The target is a pterin-binding domain-containing protein, or possibly a single domain of one. Its site for this 86-residue minibinder spans two strands, a largely hydrophobic helix face and a loop of mixed polar and nonpolar residues.

Target sequence: MEQTKRLLMTFKTTDNKKVSLSVDNPREDITESEIKDAMDLVVSKNIFAPNGADIISVVEAKVVVTDTTSYDLEL

Starting binder: SEEFKVLSPEEALRQSFKKAKRRLIELKKEAGGEVDESVPIEEASNKEVAEAFSFLIKNEKSPFFRLIMRQFKEAHKMLYGYSSSQ

The predicted pose of the binder on its target:
Amino acid sequence: MEQTKRLLMTFKTTDNKKVSLSVDNPREDITESEIKDAMDLVVSKNIFAPNGADIISVVEAKVVVTDTTSYDLEL
Amino acid sequence: SEEFKVLSPEEALRQSFKKAKRRLIELKKEAGGEVDESVPIEEASNKEVAEAFSFLIKNEKSPFFRLIMRQFKEAHKMLYGYSSSQ
Repeated sequence: MEQTKRLLMTFKTTDNKKVSLSVDNPREDITESEIKDAMDLVVSKNIFAPNGADIISVVEAKVVVTDTTSYDLEL
Repeated sequence: SEEFKVLSPEEALRQSFKKAKRRLIELKKEAGGEVDESVPIEEASNKEVAEAFSFLIKNEKSPFFRLIMRQFKEAHKMLYGYSSSQ
């Protein structure tokens, strides 16, 4: 079983749609304040528009954990 | 039509970086970095875009925002297949 973690940051764009940016293997000691400050910078710097529309506001942040079970198939 | 963009990962990234190029160079210039003003921003090379990433990362005080920027810079490098010189 393989387990991976990523921090998923969700934003709203000018077309009223949502986009997400992710960071692999977030620091265990990262704080909500650090996350919020960085998300505010994503909005204010306005560098990326993943779906073509500008990012205009913060929606949420969450840690997504993915468990992968691999089966060794004999052929 | 579609509820979300159905593009290949490469096509989605190229479209993202097409729009990002202007902002990166504008932000570098605003922060006192050297930019080649003899060419229009939309004609900036992939190397110049990578240099703008590096300049902004070097001057960013937020450790987590630096990490986010490094991920974008690495995605840019992987998409355009070049060796970044810092």

All structures and binding outcomes here were predicted by computation, not measured. Each mutant was built on the best design so far, the current lead.

## Mutant 1: R23M and F65H

With R23M and F65H, predicted binding came out far weaker than for the starting design. Binder R23 had hydrogen-bonded to the backbone of target K45 and N46, while F65 lay against the target helix. Methionine cannot donate those bonds and histidine is more polar than phenylalanine, so either could have hurt. The mutant had no reliable pose.

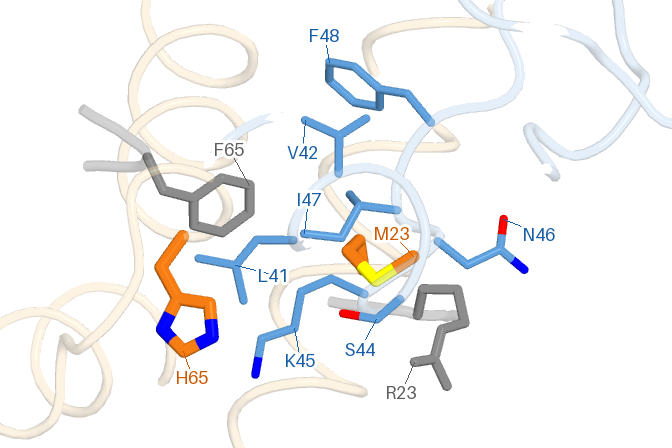
R23M and F65H overlaid on the earlier pose near target V42, K45 and N46, with old side chains gray, new ones orange and target residues blue. Dashes in these pictures mark polar contacts in a single prediction; a bond that most other predictions lack is treated as absent in the text.

## Mutant 2: F65L and Q71Y

After F65L and Q71Y, the binder was predicted to hold on far more loosely than the start. Leucine may have covered target A38, L41 and V42 less fully, or tyrosine may have disrupted binder Q71's hydrogen bonds to the backbone of target S22 and D24. No dependable structure settled it.

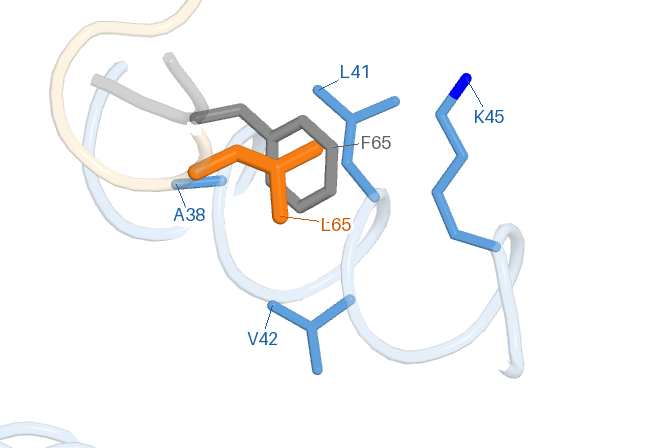
F65L beside target A38, L41, V42 and K45.

## Mutant 3: F17L and A20L

Introducing F17L and A20L improved predicted binding, making this the current lead. Binder L20 reached target F48 as well as I47, while position 17 had no steady contact before or after. Elsewhere, binder K5 gained a backbone hydrogen bond with target S20, V6 settled against target L8 and S20, and some helical contacts disappeared. Neither substitution can be credited alone.

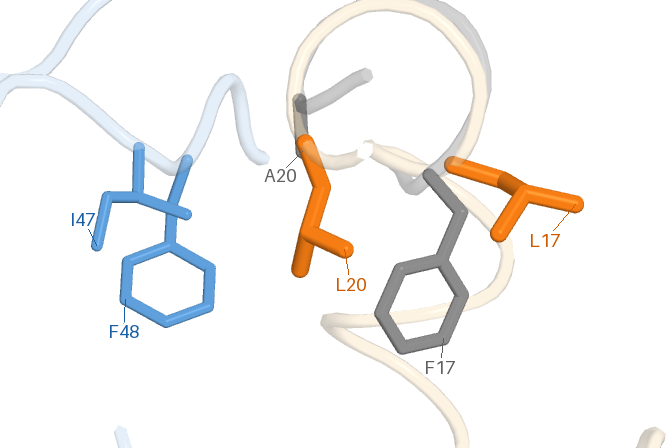
A20L and F17L, with target I47 and F48.

## Mutant 4: K19E and Q71E

With K19E and Q71E, modelled binding came out far weaker than for the current lead. Binder K19 had hydrogen-bonded to the target loop and formed a salt bridge with target D54, while Q71 lay against target D24. Both glutamates may have been repelled by these aspartates, though the pose was uncertain.

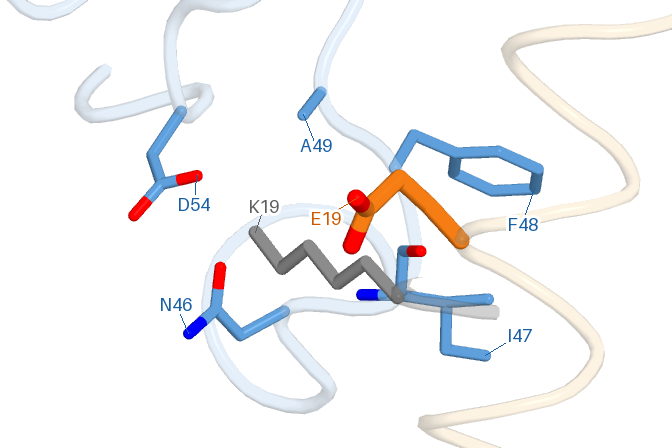
K19E overlaid on the earlier pose near target N46, F48 and D54.

## Mutant 5: V6I and K47E

After V6I and K47E, the binder was expected to hold on about as tightly as the current lead, which stayed. Isoleucine touched target L8 and S20 just as valine had, and binder position 47 made no lasting contact with either charge.

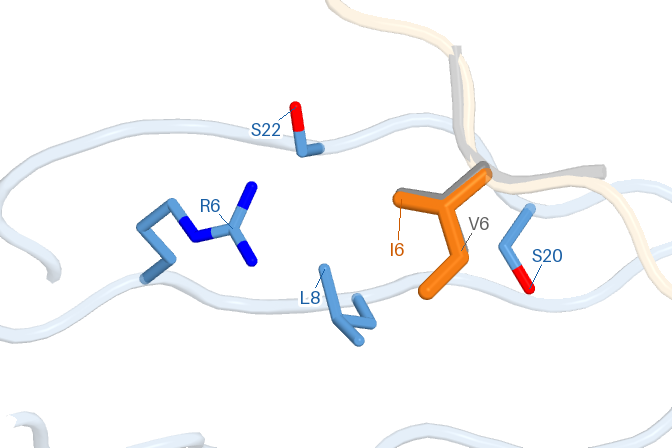
V6I beside target L8 and S20.

## Mutant 6: L7F and K19F

Introducing L7F and K19F brought a large decline in predicted binding. Binder L7 had paired its backbone with target S20 and S22, tucking its side chain among target V19, L21 and P50. A ring might crowd that space, and F19 could not replace lysine's polar bonds. No trustworthy pose emerged.

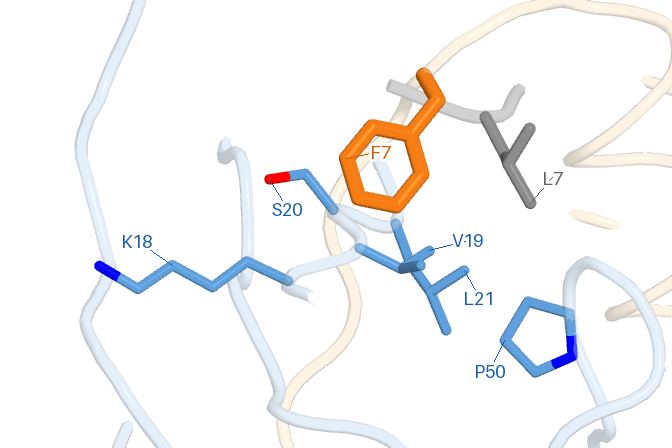
L7F overlaid on the earlier pose near target V19, L21 and P50.

## Mutant 7: V6L and K19F

With V6L and K19F, computed binding came out far weaker than for the current lead. Again the binder could not be placed reliably. The shared K19F suggests that losing the salt bridge to target D54 and the nearby hydrogen bonds was costly, although leucine may also have fitted poorly against target L8 and S20.

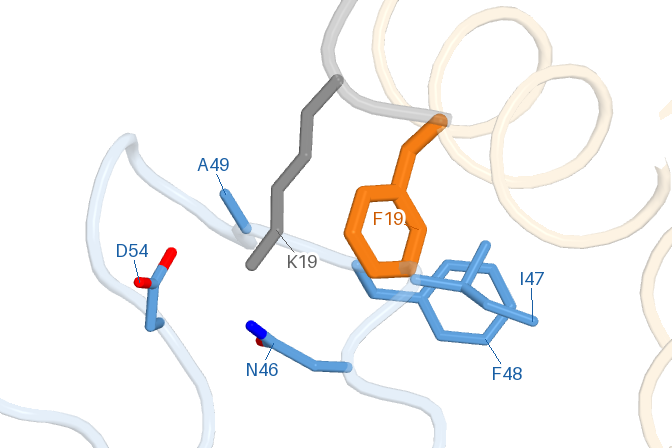
K19F overlaid on the earlier pose near target N46, F48 and D54.

## Mutant 8: L20A and F64L

After L20A and F64L, the binder was predicted to hold on more tightly, and it became the current lead. The restored A20 made a backbone hydrogen bond with target I47, which binder L24 also touched again. L64 kept target L7, I35 and A38 but gave up V23 and I30. Smaller side chains may have let the helices seat better.

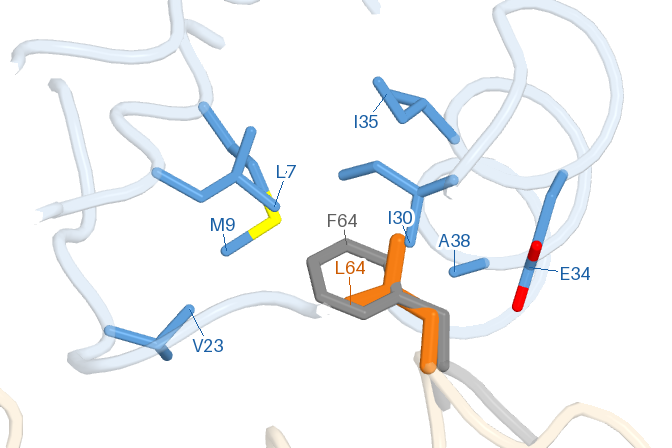
F64L among target L7, V23, I30, I35 and A38.

## Mutant 9: V6I and E60L

Introducing V6I and E60L caused a steep decline in modelled binding. Binder E60's salt bridge to target K45 vanished, as did L56's contact with that lysine, and I6 lost touch with target L8 and S20. V6I had been tolerated in an earlier pairing, so the missing charge is the likelier cause.

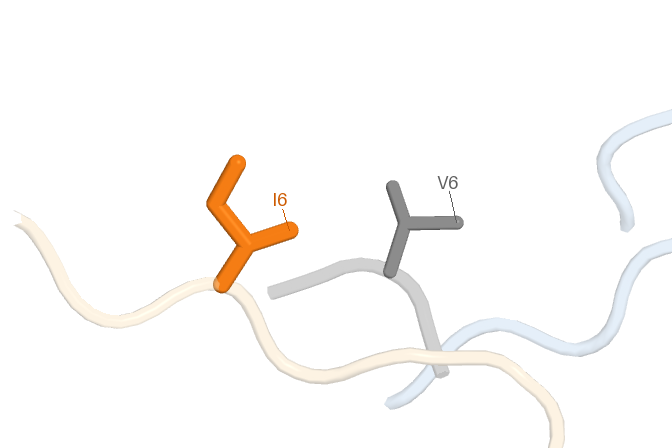
V6I, with the old binder overlaid on the new pose and no target residue close enough to draw.

## Mutant 10: E60D and L67V

With E60D and L67V, predicted binding came out weaker than for the current lead. The shorter aspartate kept the salt bridge but no longer packed along target K45, suggesting that reach matters too. V67 gained contact with target V23, but binder A20 lost its bond to target I47 and L56 left target K45.

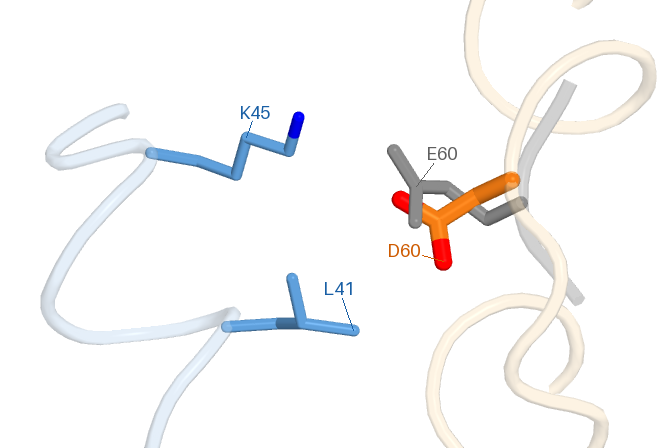
E60D beside target L41 and K45.

## Mutant 11: A12M and F72I

After A12M and F72I, the binder was expected to hold on more tightly, and both were carried forward. Binder A12 had only grazed the target, whereas the long, flexible methionine lay against target L21, F48 and P50. I72 kept contact with target F48, and binder M69 gained target I47. Fuller coverage of this hydrophobic patch plausibly explains the pair's gain.

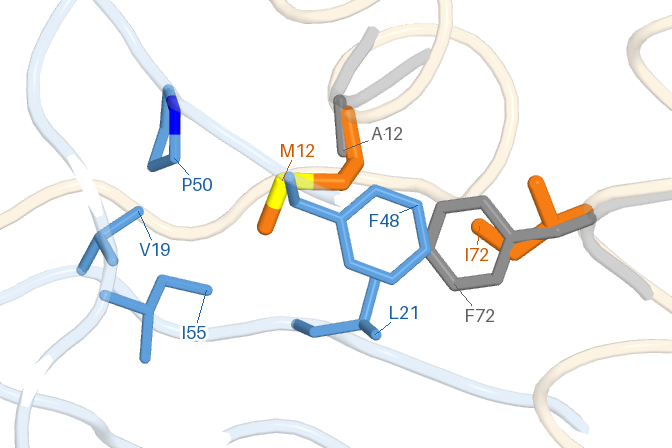
A12M and F72I around target L21, F48 and P50.

## Mutant 12: S16F and L64F

Introducing S16F and L64F produced a large drop in computed binding. Both rings touched more target residues, but binder position 16 lost its hydrogen bond to the backbone of target A49. Binder Q15 and Q71 also lost theirs to target N51 and D24, respectively. The added bulk may have pushed these polar partners apart.

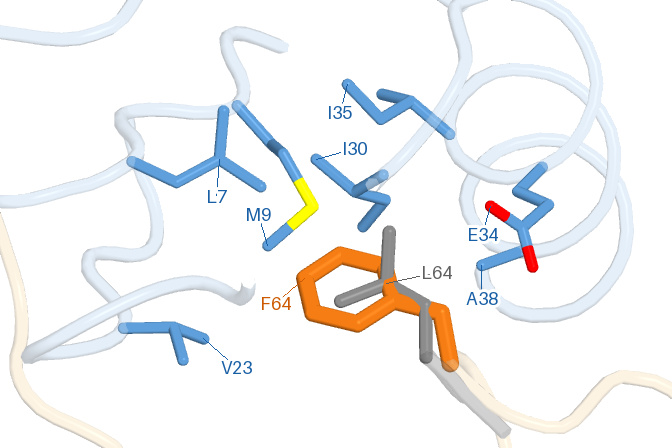
L64F among target L7, M9, V23, I30, I35 and A38.

## Mutant 13: P9W and S16R

With P9W and S16R, predicted binding came out far weaker than for the current lead. Binder P9 had skimmed target L21 and S22, while little S16 fitted against target F48 and A49. Crowding is a reasonable guess, but there was no reliable pose to check.

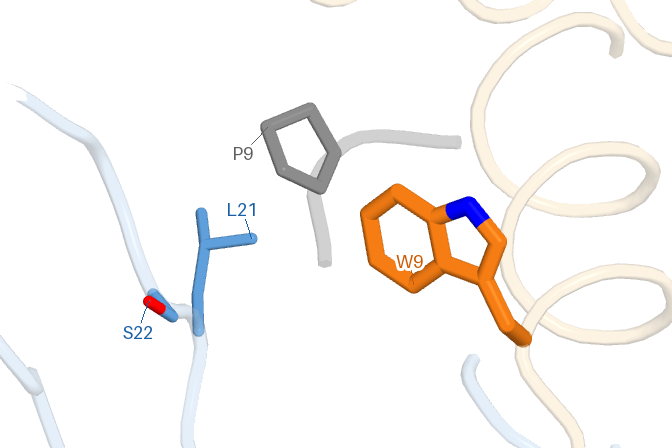
P9W overlaid on the earlier pose near target L21 and S22.

## Mutant 14: L7N and K19S

After L7N and K19S, the modelled binder held on far more loosely than the current lead. The pose shifted, and N7 kept neither the packing on target V19 nor the strand pairing with S20 and S22. Binder S19 merely brushed target I47, without lysine's bonds to target N46, F48 and D54. Two anchors seem to have gone together.

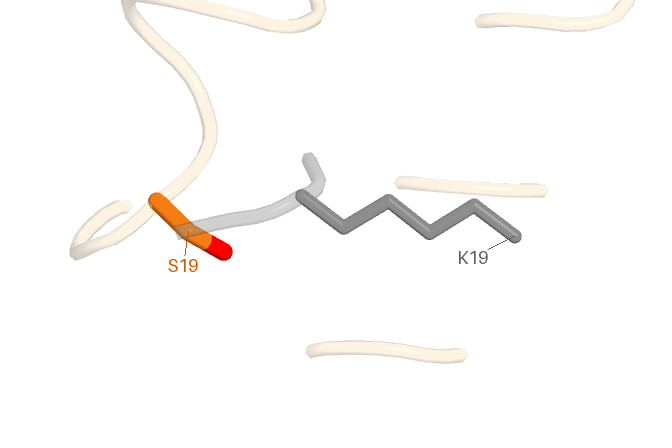
K19S, with the old binder overlaid on the new pose and no target residue within drawing range.

## Mutant 15: S1N and E2W

Introducing S1N and E2W led to a sharp decline in predicted binding. Neither original residue had steadily touched the target, and the mutant's placement was uncertain, so the contacts do not explain this result.

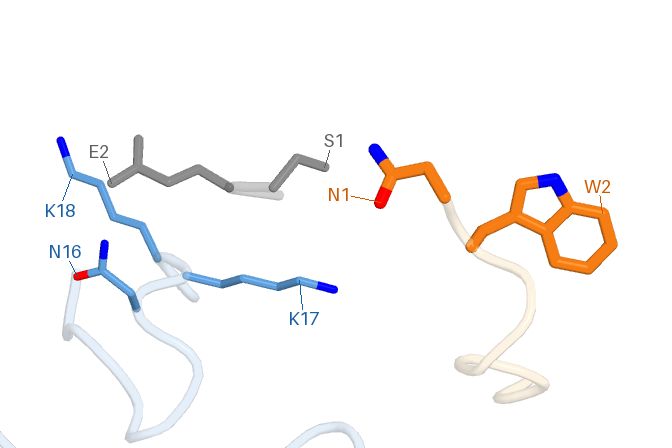
S1N and E2W overlaid on the earlier pose near target N16, K17 and K18.

## Mutant 16: F4Y and L67Q

With F4Y and L67Q, computed binding came out about equal to the current lead, and neither was kept. Y4 rested on target K18 and S20, while Q67 touched target V23 and hydrogen-bonded to the backbone of D24 and N25. The cost of stripping water from polar groups may have offset these new contacts.

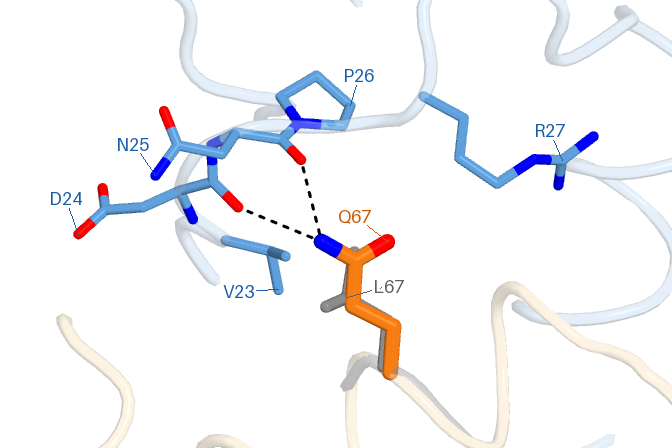
L67Q beside target V23, D24 and N25.

## Mutant 17: S1E and L67N

After S1E and L67N, the binder was predicted to hold on more loosely than the current lead. Neither new residue engaged the target, asparagine perhaps being too short for the bonds glutamine had made. Binder Q71 stopped packing against target D24, and new contacts from binder F4 and L64 apparently did not compensate.

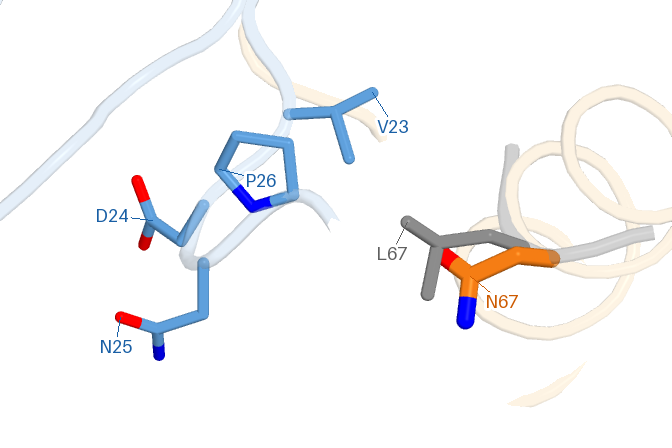
L67N near target V23, D24, N25 and P26.

## Mutant 18: E3A and K5E

Introducing E3A and K5E gave no real shift in predicted binding, so the current lead stayed. A3 only grazed target K18. E5 added a hydrogen bond to target N51 and kept the backbone pairing with target S20, which needs no particular charge and may explain the tolerance.

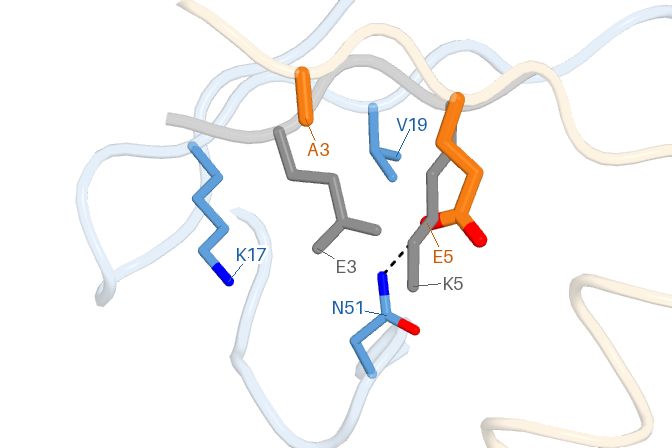
K5E and E3A, with target K17, V19 and N51.

## Mutant 19: E2S and R23I

With E2S and R23I, modelled binding came out far weaker than for the current lead. No dependable pose remained. Isoleucine cannot reproduce binder R23's hydrogen bonds to the backbone of target K45 and N46, a likely cause. Still, binder position 2 also changed in mutant 15, so E2S cannot be cleared.

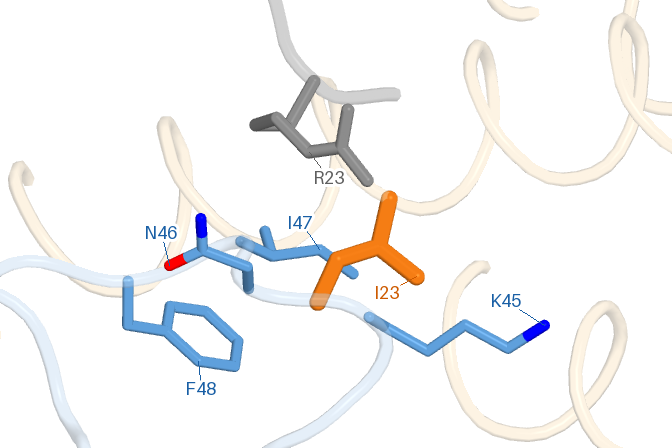
R23I overlaid on the earlier pose near target K45, N46 and I47.

## What this target wants

The best design was mutant 11, carrying A12M, F17L, F64L and F72I, with predicted binding far stronger than the start's.

Final binder: SEEFKVLSPEEMLRQSLKKAKRRLIELKKEAGGEVDESVPIEEASNKEVAEAFSFLIKNEKSPLFRLIMRQIKEAHKMLYGYSSSQ

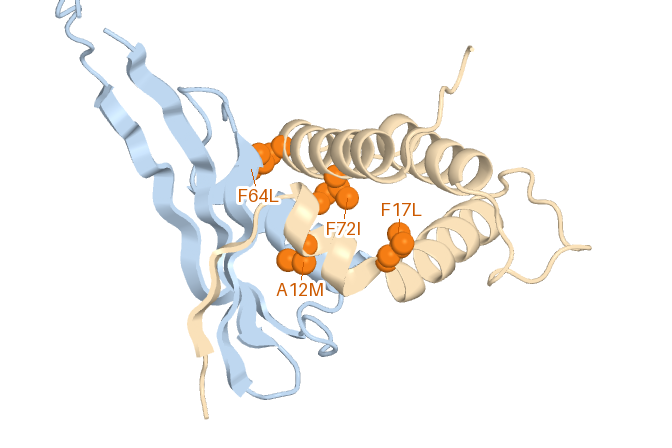
The final complex, with the target pale blue, the binder pale orange and side chains that differ from the start as orange spheres.

The predictions favor a binder that grips the target loop with polar side chains: a small hydrogen-bond donor at 16 for the backbone of target A49, lysine at 19 for target N46 and D54, and arginine at 23 for the backbone of target K45 and N46. Glutamate at 60 offers both charge and reach toward target K45.

Around these, they favor well-fitted hydrophobic residues: binder M12 and I72 around target F48, and L64 and F65 on the target helix. Binder positions 5 to 7 should pair with the target strand at S20 and S22, with leucine at 7. Positions 3 to 5 appear more forgiving in their side chains.

They argue against removing the charges at binder positions 19, 23 and 60, adding bulk at 7, 16 or 64, or replacing Q71, which bonds to the backbone of target D24. Because substitutions came in pairs, these single-position preferences remain inferences. Extra contacts alone did not guarantee better predicted binding, especially when existing hydrogen bonds were lost.